User: The target is an N-acetyltransferase from Bacteroidota.

Target sequence: MALLDTLVYEFQKEDFLISTDKSKLDTSVILPFLSTQSYWAENIPLDIIERSIQNSFTFGVYHHQTQIGFARVITDFATYGYLGDVFILSDYRGQGLSKWLMDCIFNQIPELQGFRRWTLATADAHGLYEQYGFTNLARPERMMEKVNFTKY

Starting minibinder: MLRIKVIGDEPLFNAVFKAVRKVAENYDIIKILMRIDLSDPENPSASFEVKGKNLSKEELEKMGEEVLKEAKKIIKKKGYPPPKSIEFEVVD

Predicted starting complex, target first:
Amino acid sequence: MALLDTLVYEFQKEDFLISTDKSKLDTSVILPFLSTQSYWAENIPLDIIERSIQNSFTFGVYHHQTQIGFARVITDFATYGYLGDVFILSDYRGQGLSKWLMDCIFNQIPELQGFRRWTLATADAHGLYEQYGFTNLARPERMMEKVNFTKY
Amino acid sequence: MLRIKVIGDEPLFNAVFKAVRKVAENYDIIKILMRIDLSDPENPSASFEVKGKNLSKEELEKMGEEVLKEAKKIIKKKGYPPPKSIEFEVVD
């Protein structure tokens, strides 16, 4: 097993924890948010969420021991990262947690440094991501998508 | 399990982590946890928990001593200020 599979990072600030330990993830928090409150994953089945987590680099956000947020990075740990499925539960917004989560993702994990390119999709958080170097696509004509379905 | 604790300026945490990873290469390791705690801005701290596969208490204590030696070497070579504290313990 590669050493990367054995490394866990945790960042503690007062009563809040950000952790890359997949065993701490709570699908009873993740599933309802993605399935019912996200525009991109409506009706997503649990087994698809579990497979995506298993094959990605994930961050959980916790208040004490309760999961209150999430982020997922699809990556080869070398050239490219896609940031997706980012959320903080509404009761915990307005406390700087999203900014701290981005700092952990983009600045604090050695295995996520040095990529040529990151991408993400956002409906309304452009200002947050601009602080970490994201911009609108410089060459949008070079990005194509193949949509296979629009809901699960 | 081996636990190393550091109190000091944040650049020290990466130096100690580098020492942990280097020393761990010589042992059969299940998991390495790096935890950074910034709750007290006057005393930032980090801990590194290393869980070995079938390692004895004596082997974990030796690993801890090797980590402290390697970490102090890196810190001195980089010219970083010394930590307020750096120590290890073997825990369940």

Reply: All structures and binding outcomes discussed here are computational predictions, not measurements.

User: Predict the direction in which the binder mutation Phe17Val shifts affinity.

Reply: Downward; predicted affinity drops, so the starting design remains the reference. Phe17, in the binder's first helix, rests against target Leu7 and Tyr9. Valine keeps no steady contact, probably because it is too short. Binder Asp37 and Ser39 also lose their contacts with target Gln12 and Glu14.

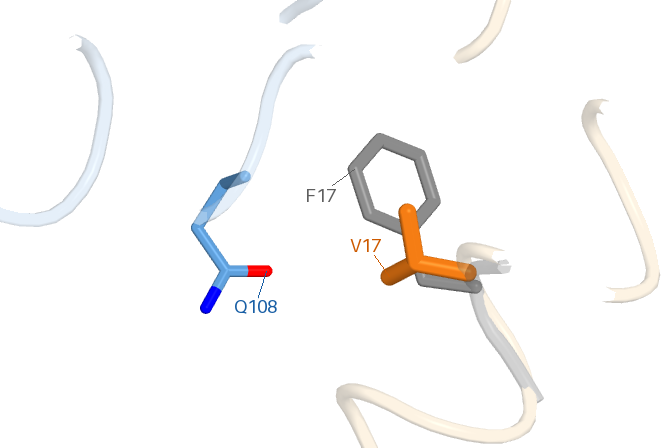
Phe17Val near target Gln108, with the old binder overlaid on the new pose (old side chain gray, new one orange, target residues blue). Only one of the repeated predictions is pictured each time, with dashes for its possible hydrogen bonds; some don't hold up in repeat predictions, and the text doesn't count them.

User: Is Met34Glu with Asp37His bad news for binding?

Reply: Yes, it is predicted to be very bad news. In the binder's second strand, Met34 forms backbone hydrogen bonds with target Val8 and Glu10 and lies against Tyr9, while binder Asp37 touches target Gln12. The variant cannot be placed reliably. A charge beside the tyrosine ring may be costly, but either mutation could be responsible.

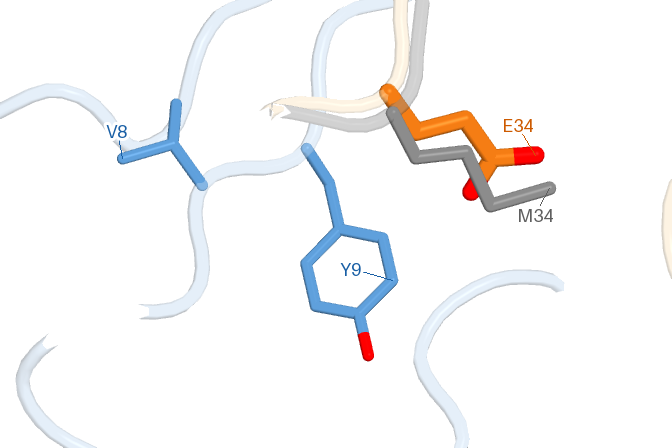
Met34Glu beside target Val8 and Tyr9, with the variant overlaid on the earlier pose.

User: State whether Met34Asn with Arg35Lys is favourable or unfavourable.

Reply: Unfavourable, by prediction. The pair replaces the methionine against target Tyr9 and the arginine that forms a salt bridge with target Glu10. The resulting pose is too uncertain to show which contacts survive.

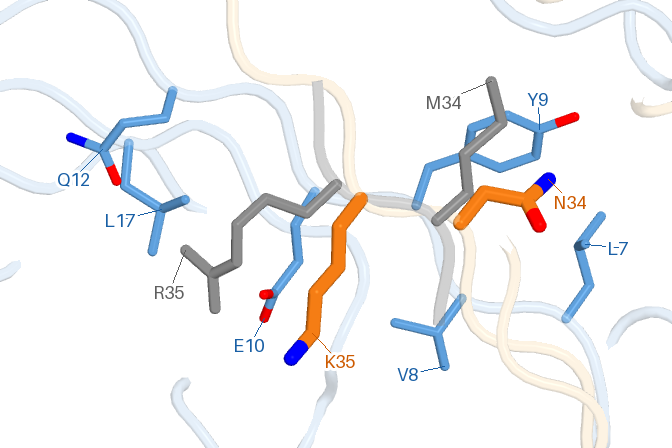
Met34Asn and Arg35Lys with nearby target residues, including Val8, Tyr9 and Glu10.

User: Tell me plainly whether Ile32Asp with Arg35Asn helps or harms binding.

Reply: It greatly harms predicted binding. Binder Ile32 pairs its backbone with target Thr6 and Val8 and leans on Leu7. Aspartate would put a charge by that nonpolar leucine, and asparagine cannot form a salt bridge with target Glu10. Either could matter, and no dependable pose emerges.

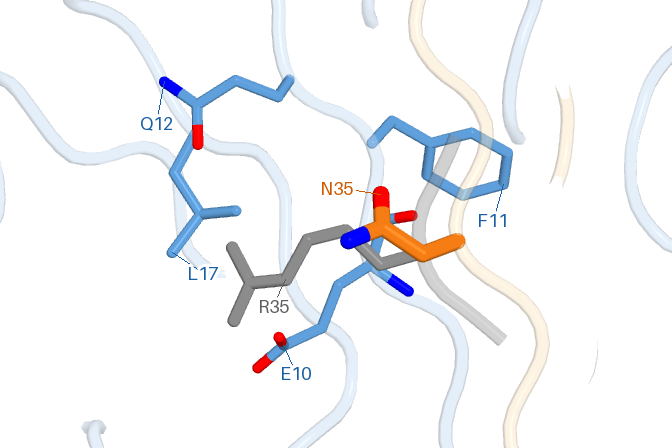
Arg35Asn near target Glu10, Phe11 and Gln12.

User: Briefly: Phe17Tyr and binding?

Reply: It impairs predicted binding and leaves the binder's placement uncertain. Tyrosine adds only a hydroxyl, which suggests that the patch at target Leu7 and Tyr9 tolerates the extra polarity or length poorly.

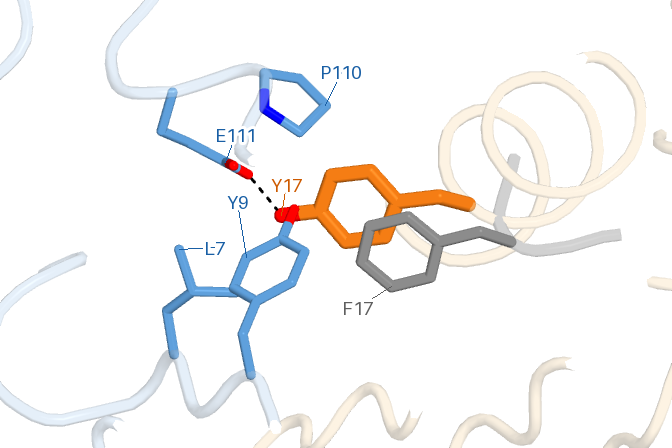
Phe17Tyr with target Leu7, Tyr9, Pro110 and Glu111.

User: Should Ile32Trp be considered a gain-of-binding variant?

Reply: No, a large loss is predicted, with no trustworthy pose. Tryptophan is hydrophobic too, but it may be too bulky to sit against target Leu7 while the backbones stay paired.

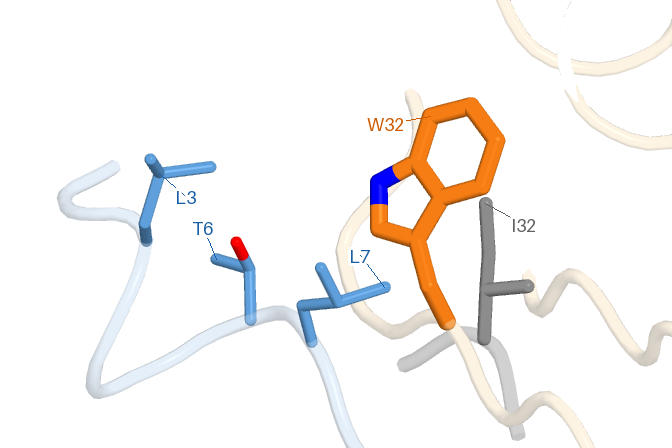
Ile32Trp with target Leu3, Thr6 and Leu7.

User: Which way does Ile36Val with Leu38Ile shift affinity?

Reply: Upward; predicted affinity rises, and this variant becomes the reference. Binder Val36 keeps the backbone hydrogen bonds to target Glu10 and Gln12 and the contact with Phe11. In the following binder loop, Ile38 retains the backbone bond to target Gln12 and newly touches Lys13. Both side chains are beta-branched, which may suit this extended stretch, but neither mutation can be credited alone.

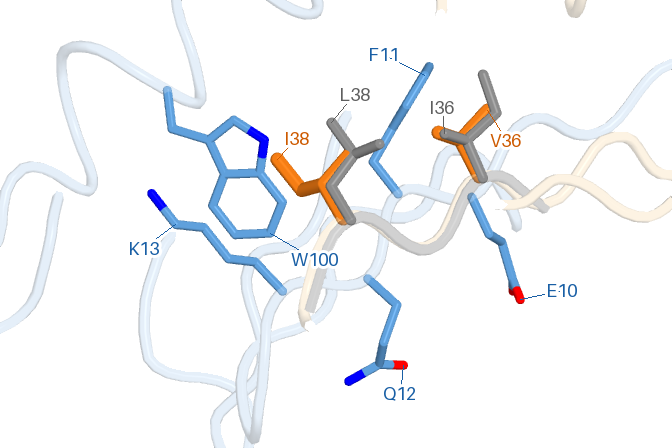
Ile36Val and Leu38Ile with target Glu10, Phe11, Gln12, Lys13 and Trp100.

User: Is Arg21Lys with Ser39Ala bad news?

Reply: Yes, predicted binding falls sharply. In the binder's first helix, Lys21 preserves arginine's salt bridge to target Glu111 and adds contact with Leu7. In the binder's loop, Ser39 touches target Glu14 and hydrogen-bonds to its backbone, whereas alanine only grazes Gln12 and Glu14. The missing hydroxyl is a plausible cause, though the lysine's share is unknown.

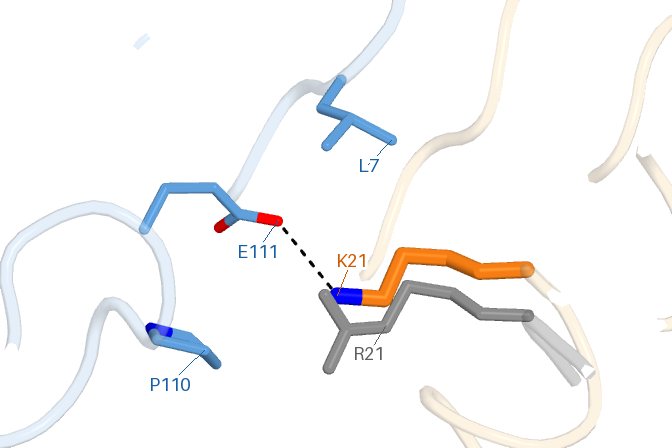
Arg21Lys with target Leu7, Pro110 and Glu111.

User: Is Phe17Leu favourable or unfavourable for binding?

Reply: Favourable in the prediction, so it joins Val36 and Ile38 in the reference. Leucine keeps the contacts with target Leu7 and Tyr9, and binder Arg21 now settles against target Leu3 and Leu7. Leucine may offer the reach that valine lacks while leaving its neighbour more room than either aromatic ring does.

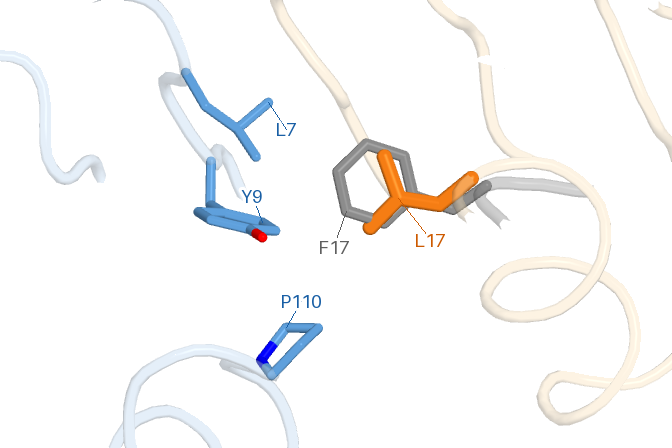
Phe17Leu with target Leu7, Tyr9 and Pro110.

User: Does Leu33Ala with Asp37Glu help or harm?

Reply: It harms modelled binding. Leu33, in the binder's second strand, lies across target Val8 and Glu10, while alanine merely brushes Val8. Binder Glu37 still meets target Gln12. Lost packing could explain the drop, although the two mutations are not separated.

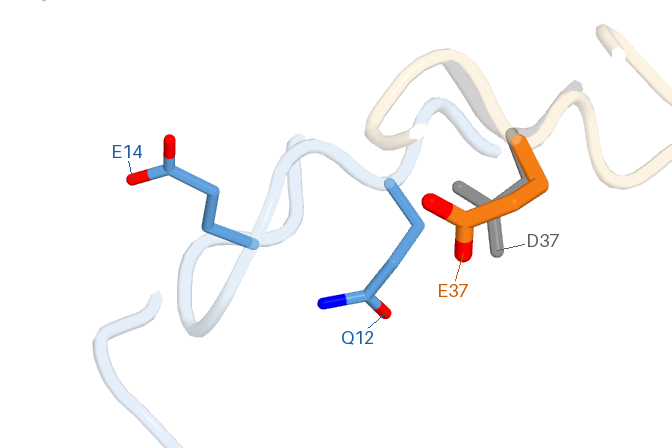
Asp37Glu with target Gln12 and Glu14.

User: Briefly: Lys77Glu and binding?

Reply: Essentially no predicted effect, and the reference stands. This position in the binder's second helix has no lasting target contact with either residue, which probably explains why reversing the charge matters little.

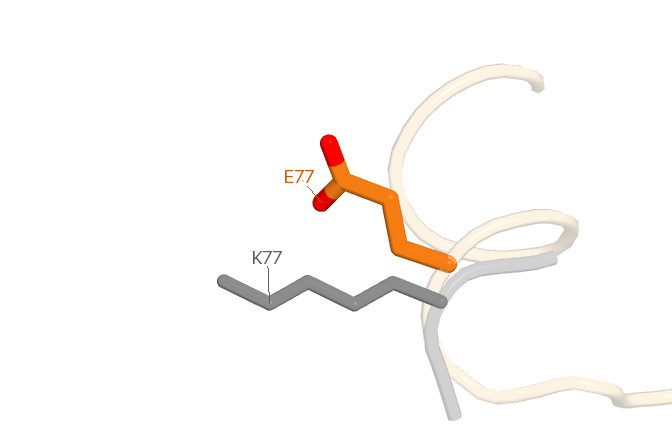
Lys77Glu, with no target residue close enough to draw.

User: Does Lys51Arg count as a gain-of-binding variant?

Reply: No, predicted binding is about the same, so it is not carried forward. The swap keeps a positive charge in the binder's third strand, and neither side chain steadily engages the target.

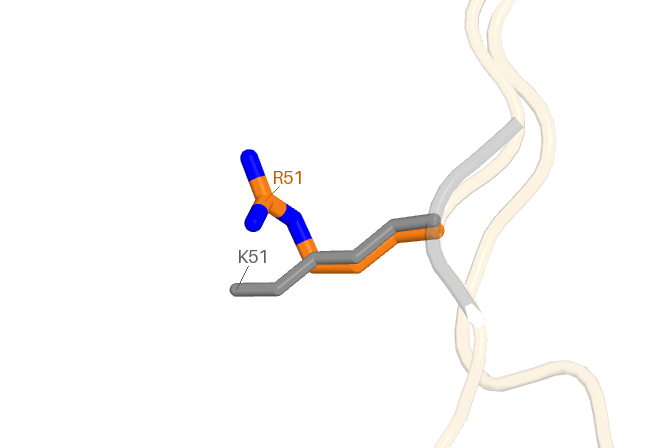
Lys51Arg, with no target residue near enough to show.

User: Predict how Arg35Lys alone shifts affinity.

Reply: Downward; affinity is expected to drop. Lysine still touches target Glu10, but the salt bridge disappears. Positive charge alone seems insufficient, and arginine's longer reach and broad guanidinium group may be what engage the carboxylate.

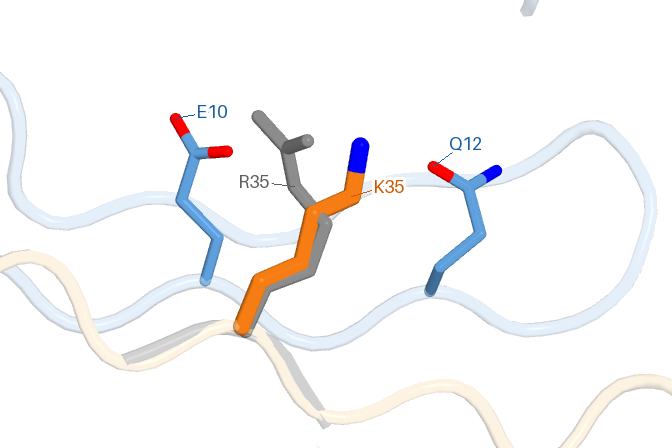
Arg35Lys with target Glu10 and Gln12.

User: Is Asp37Ser bad news for binding?

Reply: Yes, predicted binding weakens. Binder Asp37 rests against target Gln12, while serine scarcely reaches it, probably because it is shorter.

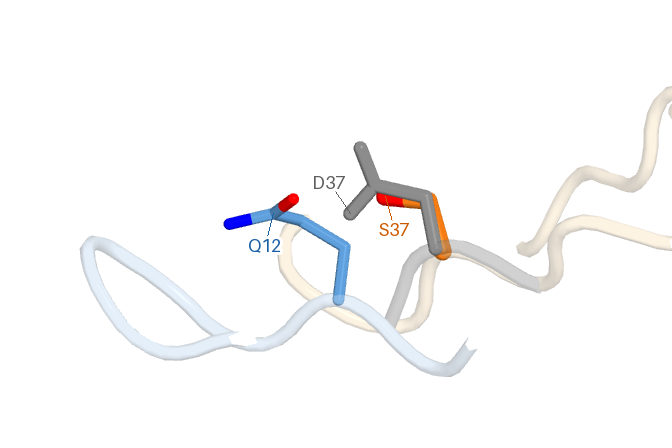
Asp37Ser beside target Gln12.

User: State whether Val36Ile with Ile38Asn is favourable or unfavourable.

Reply: Strongly unfavourable, by prediction. Binder Ile36 keeps its backbone bond to target Gln12 but loses Glu10 and Phe11, and binder Asn38 holds neither Gln12 nor Lys13 of the target.

The pose also shifts. Binder Arg21, Ile32 and Leu33 lose their links to target Leu3, Thr6 and Val8, respectively. New contacts from binder Asn14 and Leu17 to target Gln108, and from binder Arg21 to target Tyr9, do not appear to compensate. Ile36 pairs normally in the starting design, which casts suspicion on the polar asparagine without isolating its effect.

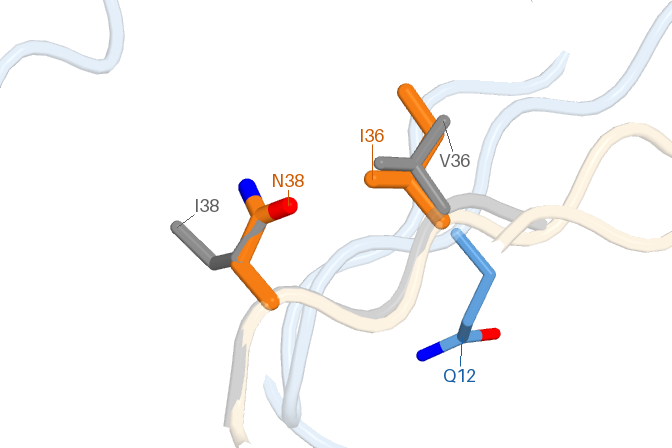
Val36Ile and Ile38Asn near target Gln12, with the old binder overlaid on the new pose.

User: Which design is best overall?

Reply: The reference carrying Phe17Leu, Ile36Val and Leu38Ile. It is predicted to bind far better than the start, and its interface is modelled with confidence.

Final sequence: MLRIKVIGDEPLFNAVLKAVRKVAENYDIIKILMRVDISDPENPSASFEVKGKNLSKEELEKMGEEVLKEAKKIIKKKGYPPPKSIEFEVVD

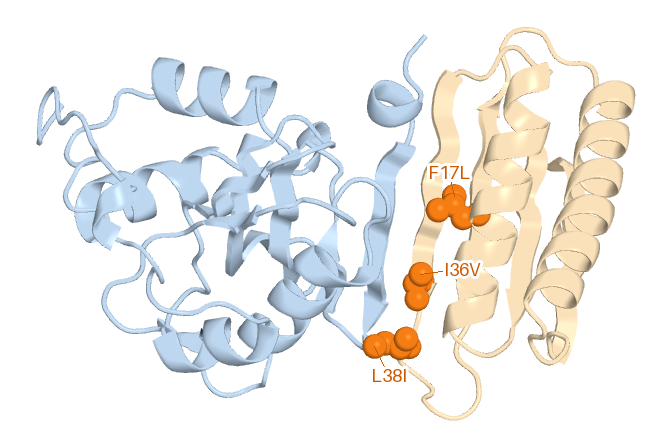
The final complex, with the target pale blue, the binder pale orange and the side chains that differ from the start as orange spheres.

User: What does this target want from a binder?

Reply: The predictions favour a strand paired along the target, with binder positions 32, 34, 36 and 38 making backbone hydrogen bonds to target Thr6, Val8, Glu10 and Gln12. Moderately sized nonpolar side chains suit this stretch: binder Ile32 meets target Leu7, Met34 meets target Tyr9, and Val36 and Ile38, favoured as a pair, meet target Phe11 and Lys13.

Between them, the predictions favour keeping binder Leu33 over target Val8, Arg35 for its salt bridge to target Glu10, and Asp37 against target Gln12. Binder Ser39 adds a hydrogen bond to the backbone of target Glu14. From the binder's helix, Leu17 covers target Leu7 and Tyr9, while Arg21 bridges to target Glu111.

They disfavour valine or tyrosine at binder position 17, tryptophan at 32, lysine at 35 and serine at 37. Less certainly, since these come from paired mutations, they argue against polar or charged residues at 32, 34 and 38, and alanine at 33 or 39. The mutations away from the interface, at 51 and 77, offer no predicted gain.